A binder at this site on the DUF3806 domain-containing protein from Bacteroidota has to handle mixed chemistry: an exposed strand edge, nonpolar side chains on a loop and a helix, and a patch where lysines sit beside acidic residues. The starting design is a 91-residue minibinder that meets this surface with a sheet, loops and a helix.

Target sequence: MKLFNRLFGTNKKDNNGPMPTRNLNLQFTPTPNNGLNFALQFRHVVKENDDIDLDFSVESLKFIDLFLQRFKDEGLTVNDFAETIFIAGCYVGQVMVENCKAEWIKQDETNLPNGITMMPIVIKLQNGTITDPIAKAFKRFYNGNEDNISFYFQVFTEEKIKM

Starting binder: MSSSKVLASREFKAKSGIRLELSMYRVNGEYKFVLFIYKPGSSDPDVIVMDSDEVFERLLERLSEFYGLSDEEVAELRAIYEEIKRRGRRR

The two are predicted to dock like this:
């Protein structure tokens, strides 16, 4: 599947940025209906790797930051870890769905110019705001804590996370 | 009506080196605002799409906290937002 080639439109950023430079092997087609399925896949990965039962709570987002940082610290690259980062981002988006009355929508349904959002599915919040938690997960992994997901969630959803 | 048109846009560079671009679009007869947030040296922005003054003000408070914007920088961003609304609505 050549999903990212269609969505990003340029290979120059792939050499020096947080986005993968290869096609992803996704278990599901990246449609809004499958946002939950990707999030459940991530929950399964975390259960197998860390014996932790992620519960889609807002508080669980602290673990996403720790999880991504750990594998970055182990020396994995974006291309090494891309599918796992993708489904981690879907988990973040699903937390928004479960806690903030958000919904998954197709990128095409935004009617915004190409390149404003990066991923095939994005989150529309109840107030009409559109945000891209999957792209944020890639940036968190690549850049580190300056792209902190827990704080991103608070900024974009107006929900506070207990520290 | 398959394409969107940029009605107005302004950039702002914070002292920290973070660059912000605020753009106004017309999408299906409604105004939408897009904030692009670039960290120093990055071409991959965080993107926020907004459609109300209320959402902008709440976001501005969080941007000030998260990115350490001074009161003067916050005031300038607010002025930029009002400027692009004024310019874009004249088009």
């Amino acid at each position: 599947m050549k999903l990212f080639n269609r969505l990003f439109g340029t290979n120059k950023k792939d050499n020096n940025g947080p986005m993968p430079t290869r096609n992803l092997n996704l278990q599901f087609t990246p449609t809004p209906n499958n946002g939950l399925n990707f999030a459940l896949q991530f929950r399964h990965v975390v259960k197998e790797n860390d014996d932790i039962d992620l519960d889609f709570s807002v508080e669980s987002l602290k673990f996403i930051d720790l999880f991504l940082q750990r594998f970055k610290d182990e020396g994995l690259t974006v291309n090494d870890f891309a599918e796992t980062i993708f489904i981690a981002g879907c988990y973040v988006g699903q937390v928004m769905v479960e806690n903030c009355k958000a919904e998954w929508i197709k990128q095409d349904e935004t009617n915004l110019p190409n390149g404003i959002t990066m991923m095939p599915i994005v989150i529309k919040l109840q107030n009409g705001t559109i945000t891209d938690p999957i792209a944020k997960a890639f940036k968190r992994f690549y850049n580190g804590n300056e792209d902190n997901i827990s704080f991103y969630f608070q900024v974009f959803t107006e929900e506070k996370i207990k520290m | 009506m398959s394409s969107s048109k940029v009605l107005a846009s302004r950039e702002f560079k914070a002292k920290s080196g973070i660059r912000l671009e605020l753009s106004m679009y017309r999408v299906n007869g409604e105004y939408k605002f897009v904030l692009f947030i670039y960290k120093p040296g990055s071409s991959d922005p965080d993107v926020i799409v907004m459609d109300s003054d209320e959402v902008f003000e709440r976001l501005l408070e969080r941007l000030s906290e998260f990115y350490g914007l001074s009161d003067e920088e916050v005031a300038e961003l607010r002025a930029i937002y009002e400027e692009i609304k004024r310019r874009g609505r004249r088009r």

All structures and binding effects here are computed, not measured. Each variant is compared with the parent sequence, meaning the best design up to that point. Changes are always in the binder.

## Variant 1: P45E

Loop residue P45 makes a backbone hydrogen bond to target K139. With P45E, this binder is predicted to grip the target worse, and the parent stays. No reliable pose emerges, but proline's rigidity may help position this backbone.

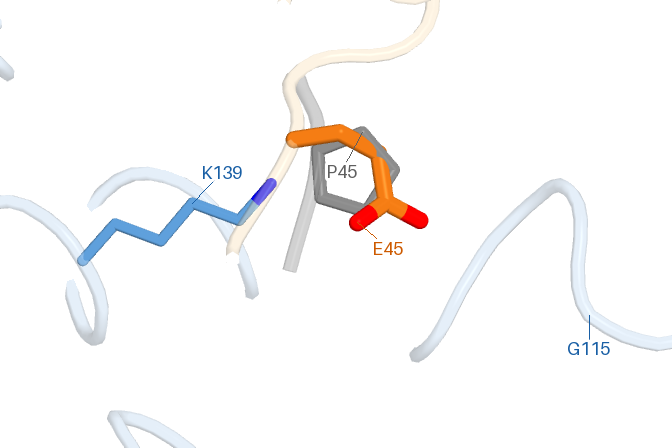
P45E near target G115 and K139, with the old side chain gray, the new one orange and target residues blue. In every panel, a dashed line is a polar contact in that particular model; the text goes by what most predictions agree on, which may be fewer bonds.

## Variant 2: Y25R and K39R

Y25, on strand 2, rests against target P113 and I116. Loop residue K39 pairs with target D147, touches E146 and lies near K136. With both changes in place, predicted binding is weaker than for the parent sequence. The new geometry is uncertain. Arginine may suit the nonpolar loop poorly, though either change could be responsible.

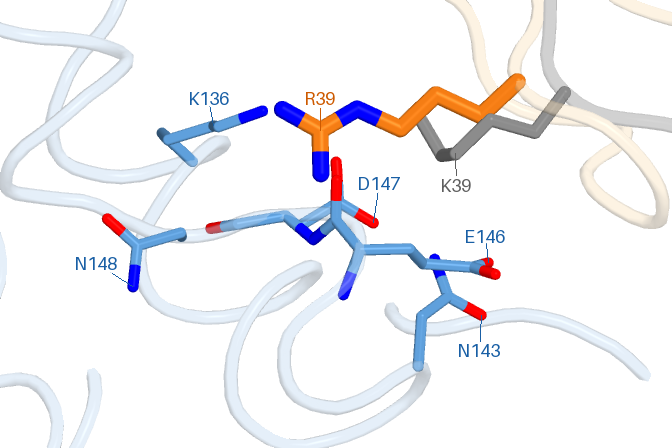
K39R overlaid on the parent's pose, with target K136, E146 and D147.

## Variant 3: P45W

Tryptophan replaces the proline whose backbone bonds to target K139. A quick pass on P45W suggests it hurts predicted binding. There is no trustworthy pose, but two very different replacements faring worse suggests that proline's shape matters.

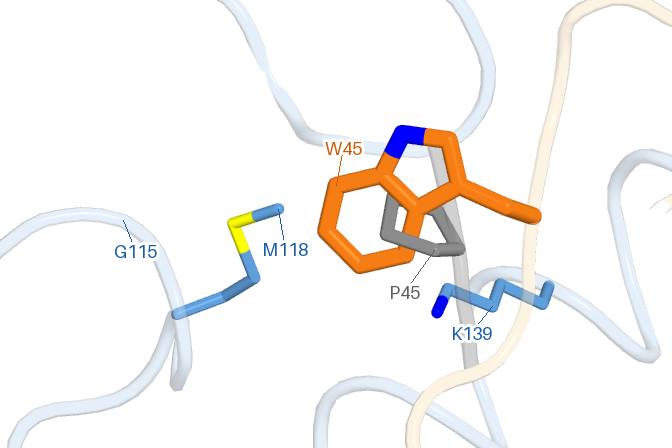
P45W beside target G115, M118 and K139.

## Variant 4: D44S and V55A

Loop residue D44 touches target P18, and V55, on helix 1, touches target N127. With D44S and V55A, the binder is expected to grip better, and both carry forward.

S44 contacts target P18 and K139, while A55 only grazes target T129. Elsewhere, binder V34 reaches target L112, binder F66 reaches target Q154, and binder E65 forms a salt bridge with target K160. Less bulk may let the helix settle, although this pair cannot apportion the credit.

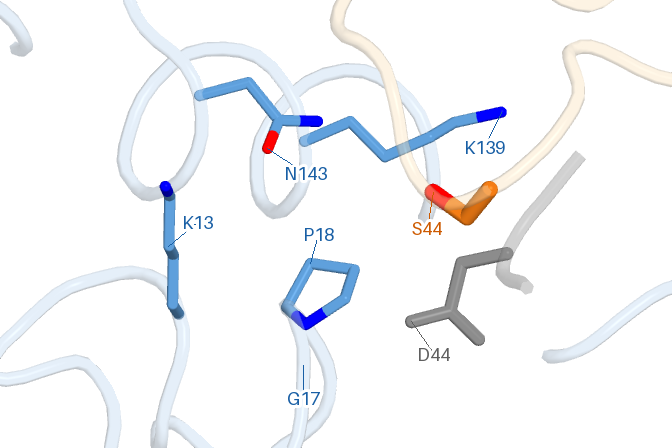
D44S with target P18, K139 and N143.

## Variant 5: R62H

R62, on helix 1, hydrogen-bonds to the backbone of target Q154 and V155 and lies against V155 and E158. With R62H in place, computed binding is far weaker than for the parent. The pose is unresolved, but histidine probably lacks the reach to replace arginine's hydrogen bonds.

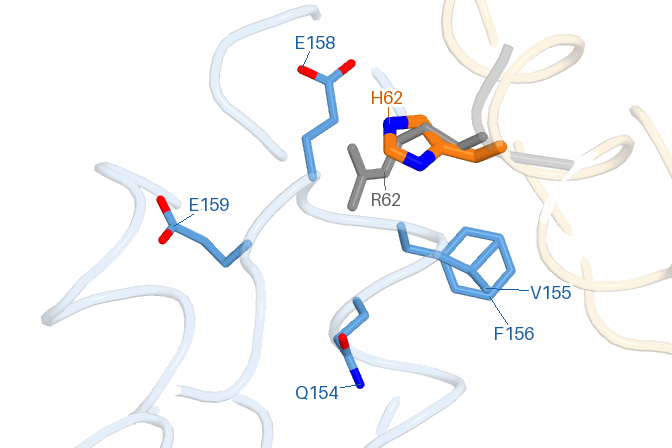
R62H facing target Q154, V155 and E158.

## Variant 6: S43N and F66L

Loop residue S43 has no lasting target contact, whereas F66, on helix 1, nestles against target F151, Q154 and V155. In the prediction, this pair seems to hurt binding badly, and it yields no dependable pose. Lost aromatic packing is a plausible cause, but S43N cannot be excluded.

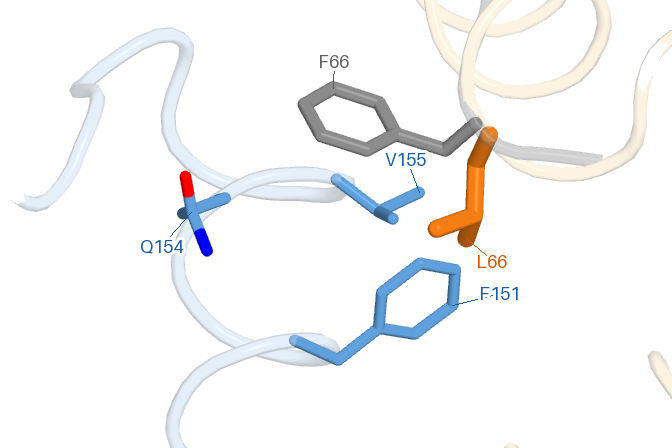
F66L overlaid on the parent's pose, with target F151, Q154 and V155.

## Variant 7: G41F

Loop residue G41 just brushes target E146. With G41F, the modelled grip is about the same, so glycine stays. The ring finds no consistent partner on the target, which may be why it adds nothing.

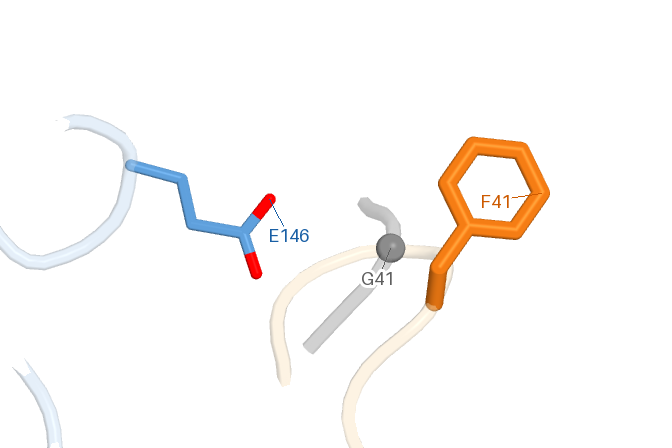
G41F near target E146.

## Variant 8: I48A

I48, on strand 4, contacts target T129 and F156. With I48A in place, predicted binding is far stronger than for the parent, and the change is kept.

A48 still touches target F156. Binder E21 and F36 gain contacts with target R6, while binder V47 loses target I116. Isoleucine may crowd the place where the binder's strand meets the target's, with a methyl group being enough to fill it.

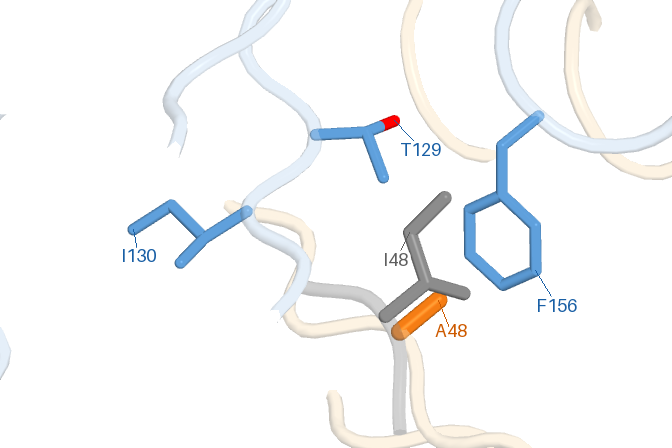
I48A against target T129, I130 and F156.

## Variant 9: A55V

A55 sits at the fringe of target N127 and T129, and this change restores the starting valine. A quick pass on A55V shows a large loss in predicted binding, so alanine stays. Valine presses on target T129, perhaps holding the helix away. This suggests that V55A contributes to the gain in variant 4.

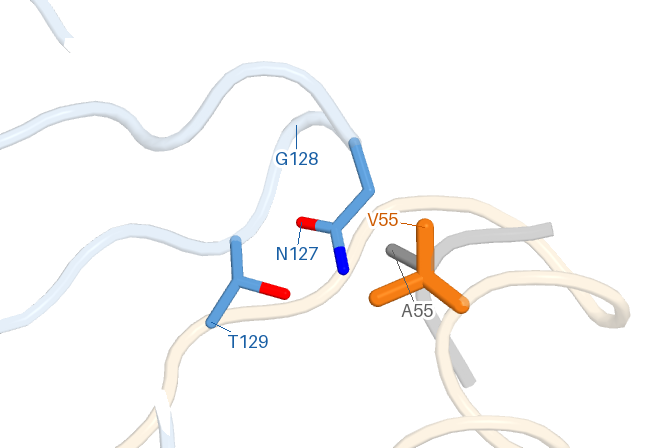
A55V beside target N127, G128 and T129.

## Variant 10: S44Y and V47F

In the current parent, S44 hydrogen-bonds to target N143, and V47, on strand 4, touches target L7. With S44Y and V47F, the binder is predicted to grip far worse.

Y44 meets target P18, M19 and K139, and F47 meets target M118 and D132. Meanwhile, binder K32 loses target L112, and binder E21 and F36 lose target R6. One or both rings may displace the binder despite making contacts of their own.

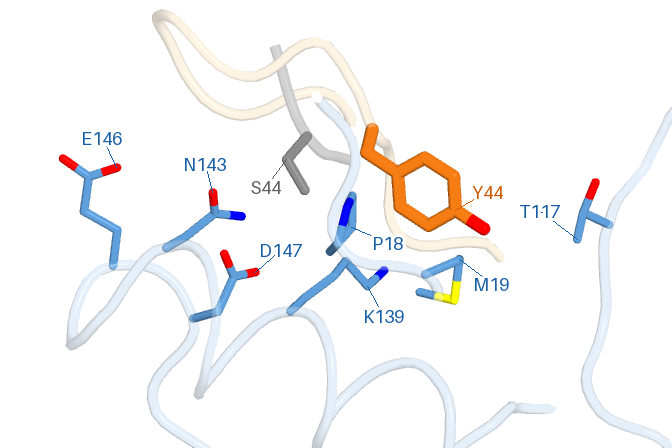
S44Y among target P18, M19, K139 and N143.

## Variant 11: Y38I

Y38, on strand 3, hydrogen-bonds to target R6. With Y38I in place, modelled binding is stronger, and this becomes the parent sequence.

I38 has no persistent target partner. Binder E21 and F36 also let go of target R6, while binder S42 gains a hydrogen bond to target D147. The benefit may be indirect, with strand-favoring isoleucine repositioning the following loop.

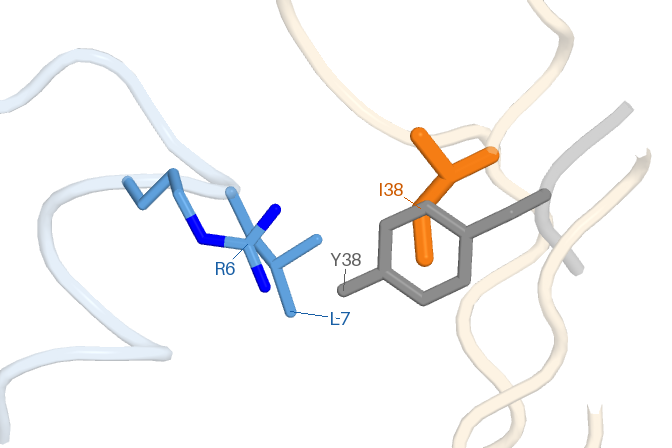
Y38I near target R6 and L7.

## Variant 12: S42R

Loop residue S42 supplies that hydrogen bond to target D147. In the model, S42R seems to hurt binding. Arginine instead hydrogen-bonds to target N143 and forms a salt bridge with target E146. These contacts do not explain the decline, though immobilizing a long side chain may cost more than it returns.

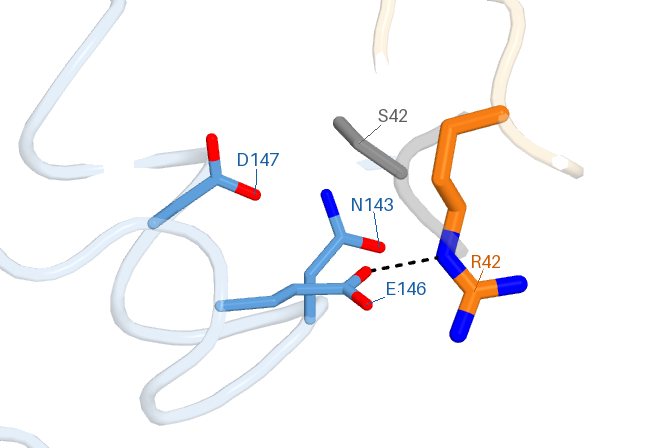
S42R with target N143, E146 and D147.

## Variant 13: V49A and E65G

V49, on strand 4, contacts target L112 and I130 and pairs backbone to backbone with I130. E65, on helix 1, forms the salt bridge with target K160. With V49A and E65G, the expected grip is far worse, and the binder cannot be placed reliably. Reduced packing, a missing charge and a helix loosened by glycine could each contribute.

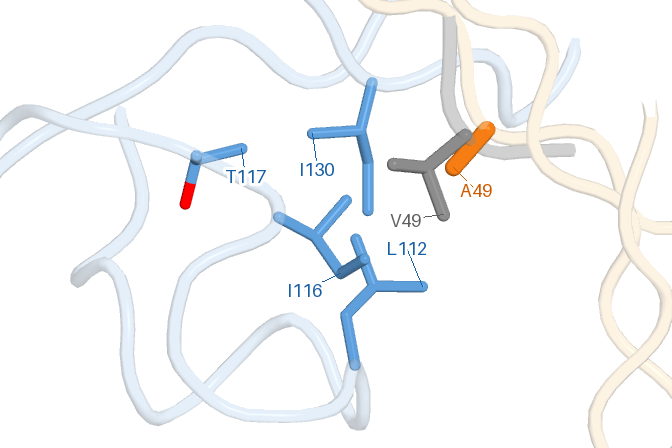
V49A beside target L112, I116 and I130.

## Variant 14: S44D

S44 now lies against target K139, and this change restores the starting aspartate. With S44D in place, predicted binding is about the same as for the parent, which keeps serine. D44 touches target P18 and K139 and hydrogen-bonds to N143. Either small polar residue appears acceptable, again pointing to V55A as the useful half of variant 4.

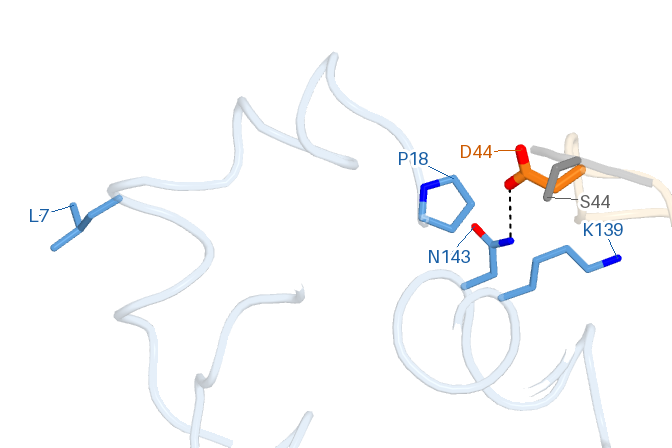
S44D with target P18, K139 and N143.

## Variant 15: V27L

V27, on strand 2, sits against target N111 and L112. A quick pass on V27L suggests it hurts computed binding severely. Leucine contacts target T110 and N111 instead. Some contacts form elsewhere, but binder S42 and V47 lose their hydrogen bonds to target D147 and T131, respectively. The longer side chain may shift the whole sheet.

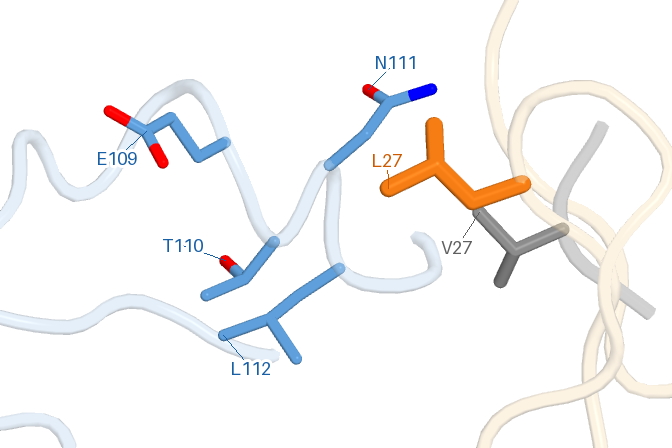
V27L along target T110, N111 and L112.

## Variant 16: F36Y and P45T

F36, on strand 3, leans on target I116, and the backbone of P45 bonds to target K139. With F36Y and P45T, the binder is predicted to grip worse.

Y36 scarcely reaches target I116, while T45 keeps the backbone bond. The loop's hydrogen bonds rearrange, and binder D46 loses its salt bridge to target K139. A hydroxyl beside a nonpolar patch or a looser loop could be responsible, and the latter would fit the other P45 variants.

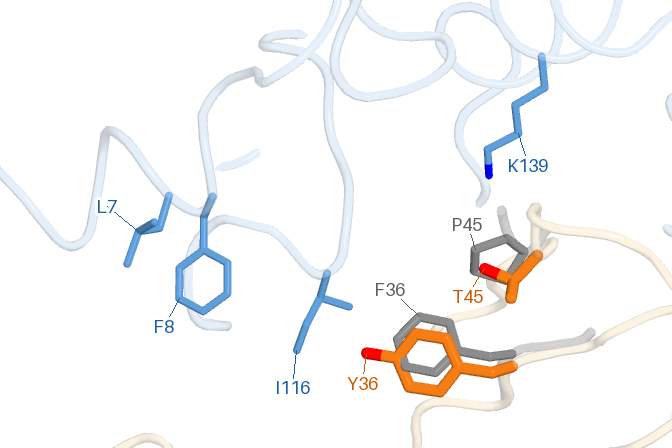
P45T and F36Y with target I116 and K139.

## What the target wants

The best design is variant 11, which carries Y38I, D44S, I48A and V55A and is predicted to bind far better than the start.

Final binder: MSSSKVLASREFKAKSGIRLELSMYRVNGEYKFVLFIIKPGSSSPDVAVMDSDEAFERLLERLSEFYGLSDEEVAELRAIYEEIKRRGRRR

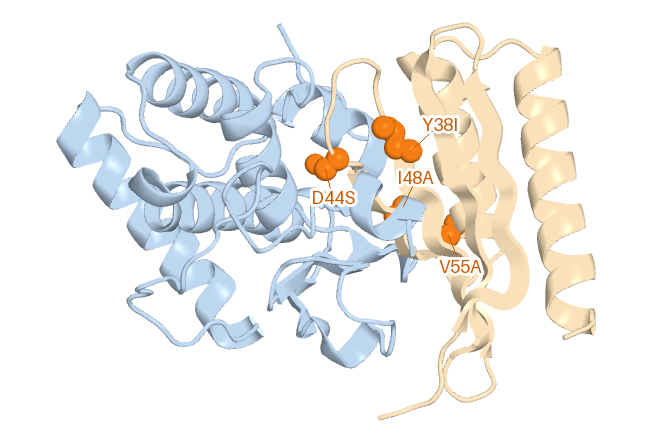
The final complex, with the target pale blue, the binder pale orange and side chains that differ from the start as orange spheres.

The predictions favor a close fit along the target's strand, with binder V49 bonded to target I130 and binder V47 to target T131. The clearest preference is for alanine at binder positions 48 and 55. Nearby, binder Y25, V27, V34 and F36 cover the target's nonpolar loop around L112 and I116, with valine favored over leucine at 27.

On the binder's helix, the models favor a long hydrogen-bond donor, R62. They also retain aromatic F66 against target F151 and acidic E65 opposite target K160, although neither is tested alone. Around the binder's loop, they favor isoleucine at 38, serine at 42, a small polar residue at 44 and proline at 45, with D46 pairing with target K136 and K139.

By these predictions, the things to avoid are extra bulk at binder positions 27, 48 and 55, aromatic rings at 44 and 47 together, shortening R62 and replacing P45.